# Reshaping a nanobody's interface with an imine deaminase

The target was a reactive intermediate/imine deaminase from Bacteroidota: MSNKIPYSPSLKTNDLLFISGQVGIDPAISKLKNESFESELRQVMDNLLTELKAHGLSFQDLVSTVIYLKDMKQYTELNNVYGSYFNGTYPTRTCIAVTDLPVGASVEISGIAQLK

The starting binder was a 123-residue nanobody: QVQLQESGGGLVQAGGSLRLSCAASGRLSLRILMGWFRQAPGKEREFVTAINWSTGRTNYADSVKGRFTISRDNAKNTAYLQMNSLKPEDTAVYYCAGIEFDASLLRVKPKYWGQGTQVTVSS

The two are predicted to dock like this:
Amino acid sequence: MSNKIPYSPSLKTNDLLFISGQVGIDPAISKLKNESFESELRQVMDNLLTELKAHGLSFQDLVSTVIYLKDMKQYTELNNVYGSYFNGTYPTRTCIAVTDLPVGASVEISGIAQLK
Amino acid sequence: QVQLQESGGGLVQAGGSLRLSCAASGRLSLRILMGWFRQAPGKEREFVTAINWSTGRTNYADSVKGRFTISRDNAKNTAYLQMNSLKPEDTAVYYCAGIEFDASLLRVKPKYWGQGTQVTVSS
Repeated sequence: MSNKIPYSPSLKTNDLLFISGQVGIDPAISKLKNESFESELRQVMDNLLTELKAHGLSFQDLVSTVIYLKDMKQYTELNNVYGSYFNGTYPTRTCIAVTDLPVGASVEISGIAQLK
Repeated sequence: QVQLQESGGGLVQAGGSLRLSCAASGRLSLRILMGWFRQAPGKEREFVTAINWSTGRTNYADSVKGRFTISRDNAKNTAYLQMNSLKPEDTAVYYCAGIEFDASLLRVKPKYWGQGTQVTVSS
């Protein structure tokens, strides 16, 4: 019997890596990094990068992301911080506002990456 | 089967510096933090700093921010803690730790511990 949440952090097919939605939990302290929206979002990006690196990939290998926000007023700050992780080429993206996210998160991001 | 070998402790005067090393033997998980905890006499062990082994992202306790710097050398399988501007309050046994985690991340405890190294800061 498992106490784990019923999803895979990531799942690989022949050509693609599917990455589950990441929230801004800092694994060092097992708490949401919520001093600010920016600090939370940077932790989300680090958690995404951890999954990418576990498969030998980087942000350049992302082909698609879905971004969930609690408050669309954060959209400009999202674009500034999120965009700083890419060098001119971006994955496809959907960004929507939602009523609620796990653990009181303000942002969650899932992704699909191309394997090499 | 991961073993952590620590070095670099000692006695130093207030305002001085020390550098701790933590070498891991064995294969580290790609989802691991490496870092340090410390325990002063009569106190509980407390978090000092950690680095995400794969991404390089660091985290510091408020009491050491700006004075301590953690780094890693993946080729040598070693983490380093540069401790500057040391204060008598930093006196403790410093334990290197490895913290494996998964995406759930809600409850994480160190899996691997070093033997501990004494750091003593005199005034």

The site combined a helical face of the target, from Gln43 to Ala54, with loops around Pro9 and Ile25 to Ser30. The nanobody's CDR1 and CDR2 loops lay mainly against the helix, while CDR3 mostly met the target's loops. Residues are numbered sequentially along each chain, without an antibody numbering scheme.

All structures and binding changes here came from computer prediction, not laboratory measurement. Each mutant was built on the running best and compared with it.

## Contacts with the helix and neighboring loops

Changing threonine 55 to serine together with leucine 105 to proline made computed binding go down sharply. In CDR2, Thr55 had hydrogen-bonded to the target's Asp46 and rested against Asp46, Leu49 and Thr50. In CDR3, Leu105 had lain against the target's Ile25 and Pro27. The mutant could not be placed reliably on the target, and either substitution could have been responsible.

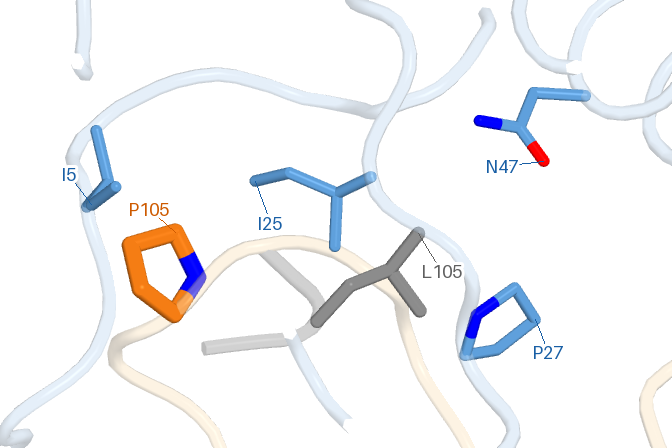
Leucine 105 to proline, overlaid on the earlier pose near Ile25 and Pro27, with the old side chain gray, the new one orange and target residues blue. Only one of the repeated predictions is pictured each time, with dashes for its possible hydrogen bonds; the discussion ignores those that don't recur across predictions.

With arginine 31 to lysine in CDR1, predicted affinity rose. Arg31 had formed a salt bridge with the target's Glu51. Lysine preserved it and also settled against Thr50 and Ala54, suggesting that its slimmer tip let it lie along the helix while still delivering a positive charge. Lys31 joined the running best.

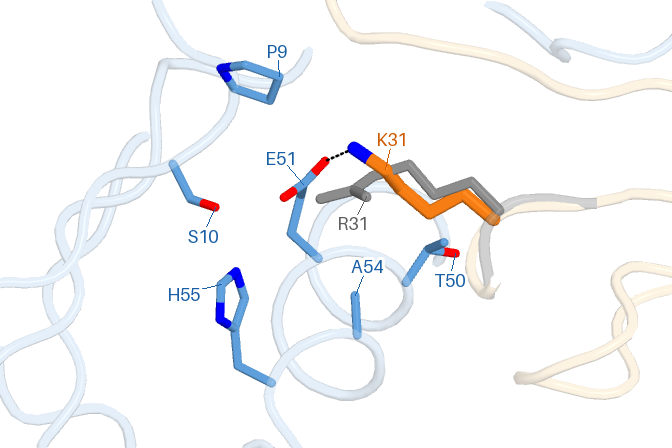
Arginine 31 to lysine, with the target's Thr50, Glu51 and Ala54.

Taking lysine 31 to histidine caused the modelled interface to deteriorate severely, leaving no dependable pose. Histidine is shorter and mostly uncharged at neutral pH, so it probably could not replace lysine's salt bridge to the target's Glu51.

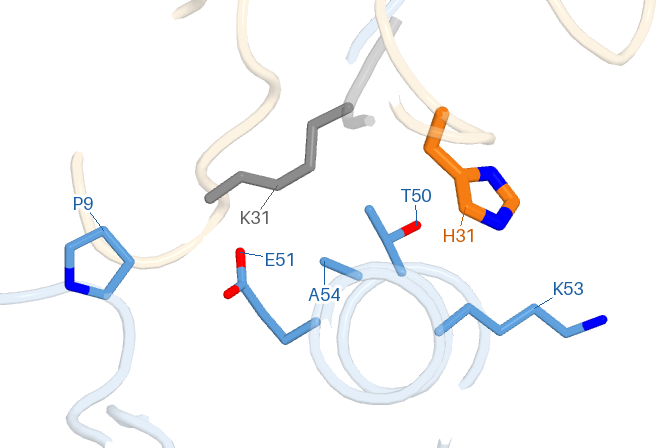
Lysine 31 to histidine, with the target's Thr50, Glu51 and Ala54.

Leucine 33 to aspartate, paired with valine 108 to tyrosine, brought a steep fall in predicted affinity. CDR1's Leu33 had covered the target's Pro27 and Ala28, and CDR3's Val108 had made a backbone hydrogen bond with Ser30. No trustworthy pose emerged. A charge against that nonpolar patch could be costly, but the bulky tyrosine may also have interfered.

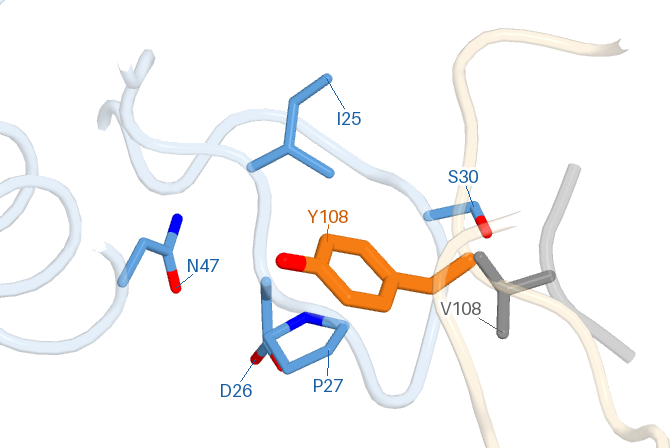
Valine 108 to tyrosine, near the target's Asp26, Pro27 and Ser30.

## CDR2 and the CDR3 loop

When serine 54 went to glycine, computed binding went down. Ser54 had leaned on the target's Lys53, which glycine only grazed. Removing the side chain likely gave up that small contact and may have loosened CDR2.

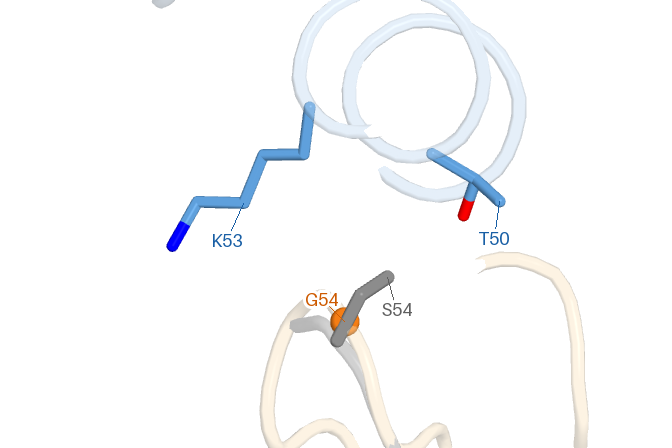
Serine 54 to glycine, with the target's Thr50 and Lys53.

Threonine 55 to serine, this time alone, made predicted affinity fall sharply. The model no longer found a convincing pose. Serine retains a hydroxyl that could bond to the target's Asp46, but lacks threonine's methyl group. That methyl presumably helped fill the space by Leu49 and Thr50, or held the hydroxyl in position. This substitution could have accounted for the first mutant's decline by itself.

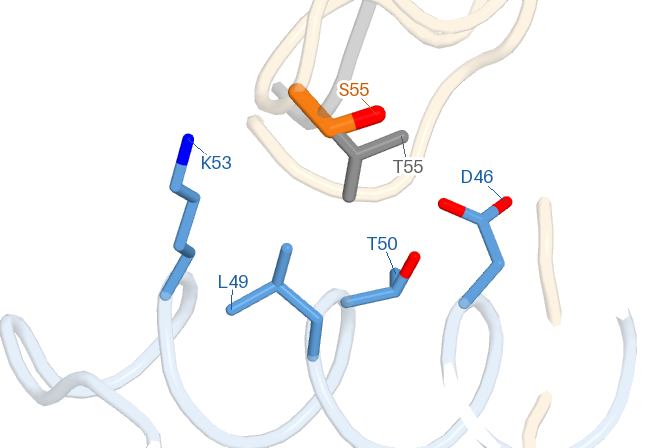
Threonine 55 to serine, with the target's Asp46, Leu49 and Thr50.

The modelled interface deteriorated with leucine 105 to isoleucine. In the running best, Leu105 no longer had a consistent partner on the target, and isoleucine merely brushed Asn3 and Lys4. These contacts do not explain the decline.

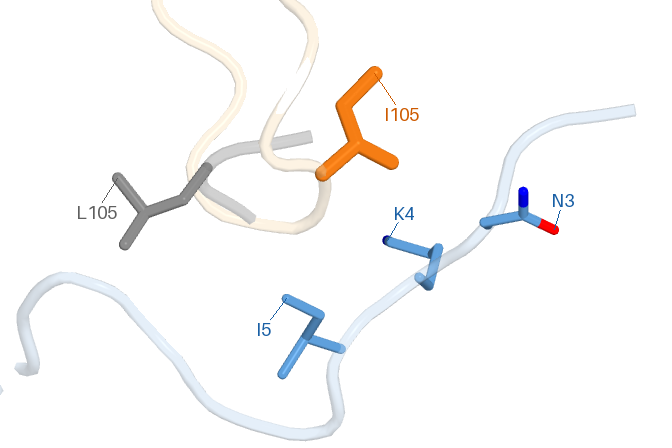
Leucine 105 to isoleucine near the target's Asn3, Lys4 and Ile5, with the old binder overlaid on the new pose.

Combining threonine 55 to serine with arginine 57 to tyrosine sent computed binding far down, with no reliable placement. Arg57 had lain along the target's Arg42, Gln43 and Asp46 and hydrogen-bonded to Gln43, while sitting close to the like-charged Lys33. Since Ser55 alone had already caused a large loss, the mutant said little about tyrosine.

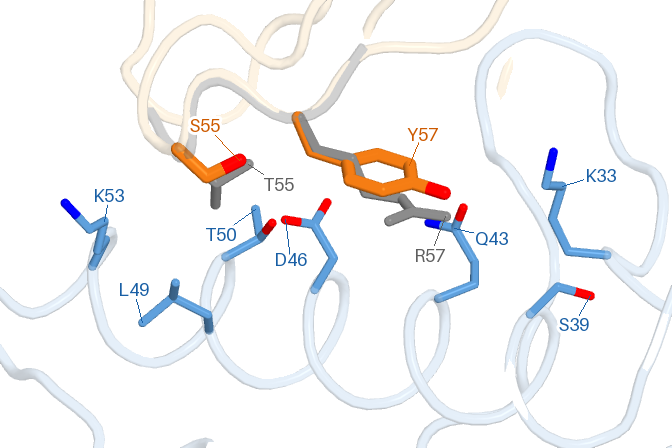
Arginine 57 to tyrosine and threonine 55 to serine, overlaid on the earlier pose near the target's Lys33, Gln43, Asp46 and Leu49.

## The helix from Arg42 to Ala54

Lysine 31 to arginine plus serine 54 to proline lowered predicted affinity greatly. The restored arginine kept the salt bridge to the target's Glu51 and lay against Glu51 and Ala54, but lost lysine's contact with Thr50. Pro54 made only glancing contact with Thr50 and Lys53. Arginine had already ranked below lysine, and proline's rigid backbone may have added to the cost.

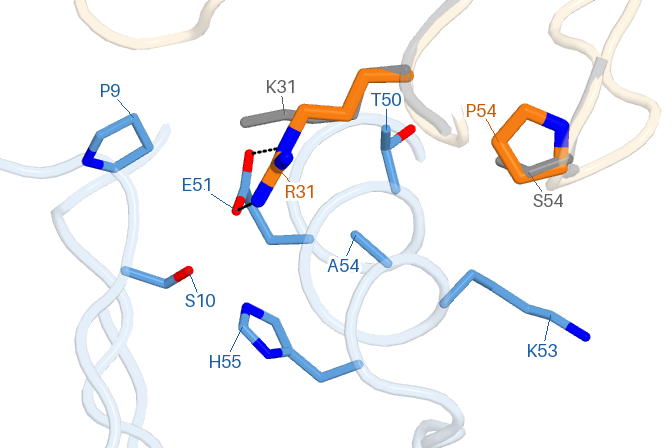
Lysine 31 to arginine and serine 54 to proline, with the target's Thr50, Glu51, Lys53 and Ala54.

After threonine 55 to asparagine and arginine 107 to glycine, the modelled interface deteriorated badly. No credible pose remained. CDR3's Arg107 had only skimmed the target's Ser30, whereas Thr55 had been closely engaged with Asp46, Leu49 and Thr50. That made asparagine the likelier cause, although glycine could have unsettled CDR3.

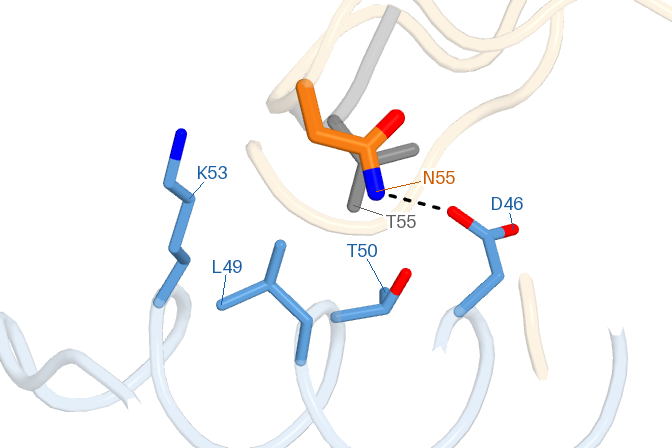
Threonine 55 to asparagine, with the target's Asp46, Leu49 and Thr50.

Swapping lysine 31 to phenylalanine produced a large drop in computed binding and no well-defined pose. A phenyl ring offers plenty of nonpolar surface for the target's Thr50 and Ala54, but cannot pair with Glu51. Like histidine, it suggested that this position needed a long, flexible side chain ending in a positive charge.

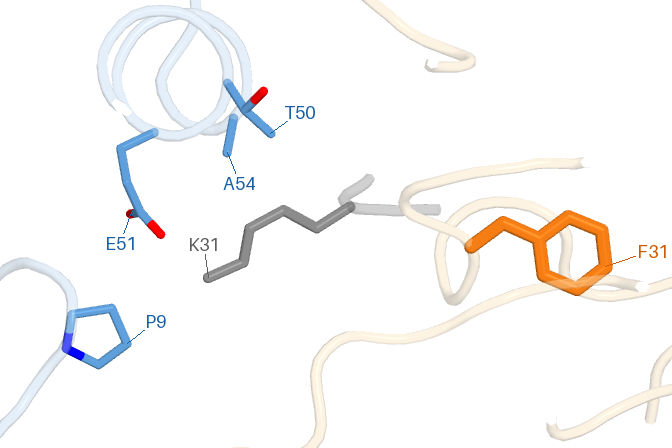
Lysine 31 to phenylalanine, overlaid on the earlier pose near the target's Thr50, Glu51 and Ala54.

With arginine 57 to phenylalanine and arginine 107 to lysine, predicted affinity rose substantially. Phe57 still lay along the target's Arg42, Gln43 and Asp46, giving up the hydrogen bond to Gln43 but also removing a positive charge near Lys33. Lys107 skimmed Ser30, as arginine had. Elsewhere, the binder's Asn59 came to rest on the target's Lys33, and the binder's Lys65 drew near that same positive charge.

A neutral ring plausibly suited a surface flanked by Arg42 and Lys33 better than arginine did, though neither substitution was tested alone. Both entered the running best.

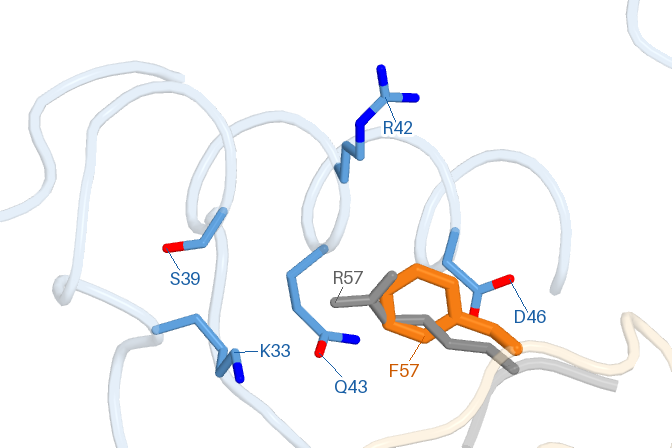
Arginine 57 to phenylalanine, with the target's Lys33, Arg42, Gln43 and Asp46.

## The Pro27 loop and the CDR2 tip

The modelled interface improved with leucine 33 to valine and serine 54 to tryptophan. The smaller Val33 stayed against the target's Pro27 but let go of Ala28, and Trp54 only brushed Lys53. The new contacts were in CDR3, where Phe101 met the target's Asn47 and Ser104 met Lys4. The binder may have settled a little differently, but neither substitution could be credited separately. Both were carried into the running best.

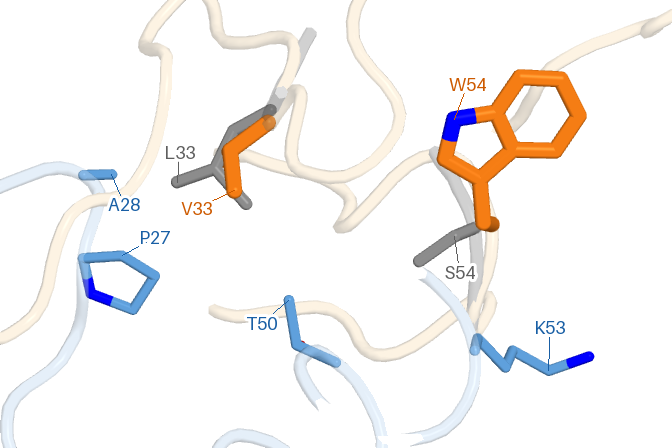
Leucine 33 to valine and serine 54 to tryptophan, with the target's Pro27, Ala28, Thr50 and Lys53.

Computed binding went down steeply for isoleucine 99 to proline, and the pose became uncertain. Ile99, near the base of CDR3, had rested on the target's Ala28. Proline has less reach and no backbone amide hydrogen, so it may have both lost that contact and distorted the loop.

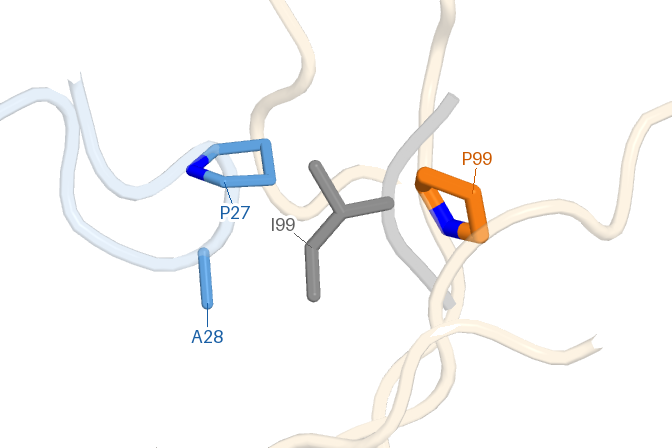
Isoleucine 99 to proline, overlaid on the earlier pose near the target's Pro27 and Ala28.

Pairing threonine 55 to asparagine with isoleucine 99 to leucine made predicted affinity fall heavily. Without a dependable pose, it was unclear what became of Thr55's contacts with the target's Asp46 and Leu49, or Ile99's with Ala28. Every mutant lacking Thr55 had fared similarly, which pointed toward asparagine without clearing leucine.

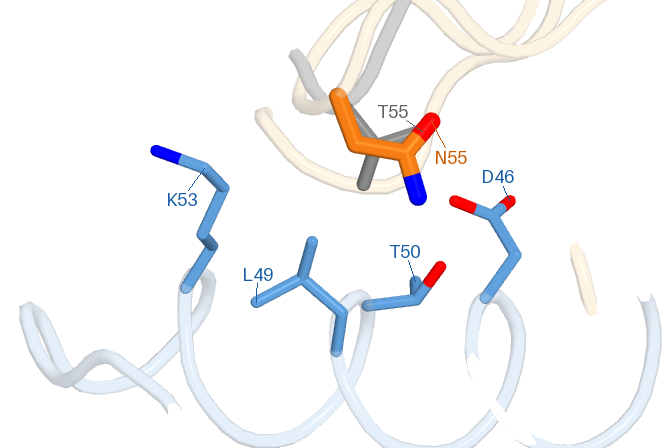
Threonine 55 to asparagine, overlaid on the earlier pose near the target's Asp46, Leu49 and Thr50.

Tryptophan 54 to phenylalanine left computed binding essentially unchanged. Both rings made only light contact with the target's Lys53, so tryptophan's extra size and ring nitrogen appeared to add little. The running best kept Trp54.

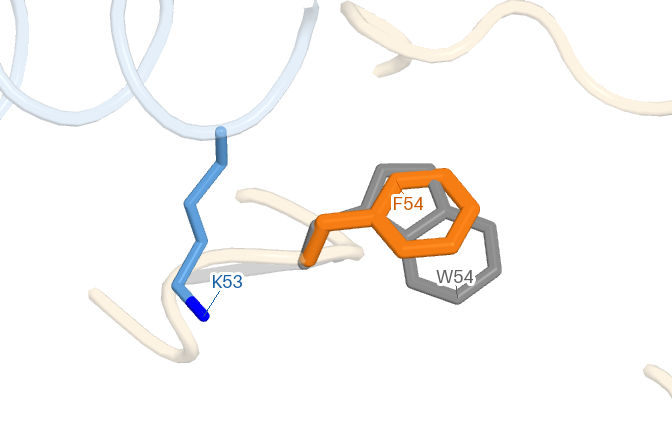
Tryptophan 54 to phenylalanine, beside the target's Lys53.

## What this target wants from a binder

The best design overall carried Lys31, Val33, Trp54, Phe57 and Lys107. Its interface was confidently modelled, and its predicted affinity was far above the starting nanobody's.

Its sequence was: QVQLQESGGGLVQAGGSLRLSCAASGRLSLKIVMGWFRQAPGKEREFVTAINWWTGFTNYADSVKGRFTISRDNAKNTAYLQMNSLKPEDTAVYYCAGIEFDASLLKVKPKYWGQGTQVTVSS

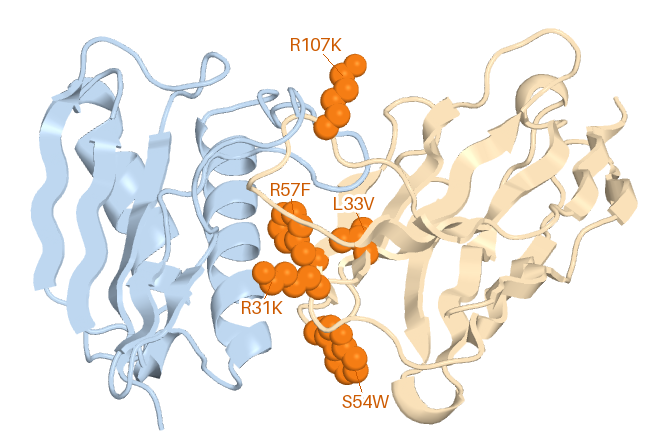
The final complex, with the target pale blue, the binder pale orange and the side chains that differ from the start as orange spheres.

Along the helix, the predictions favored lysine at binder position 31, pairing with the target's Glu51 while lying across Thr50 and Ala54. They favored threonine at 55, bonding to Asp46 and fitting against Leu49, with the binder's Asn52 also bonding to Asp46 and Thr50. Neutral, aromatic Phe57 suited the surface by Arg42 and Gln43, though its gain was shared with Lys107. Position 54 accepted either tryptophan or phenylalanine.

At the target's Pro27 and Ala28, the models favored nonpolar cover, supplied by the binder's Val33, Phe47, Ile99 and Phe101. CDR3 residues 103 to 107 followed the target's N-terminal stretch, largely through backbone hydrogen bonds, so loop shape probably mattered there.

The predictions argued against histidine or phenylalanine at 31, glycine at 54, isoleucine at 105, proline at 99 and even the small step from threonine to serine at 55. Aspartate at 33, proline at 54 and asparagine at 55 also looked unfavorable, but were seen only alongside other substitutions.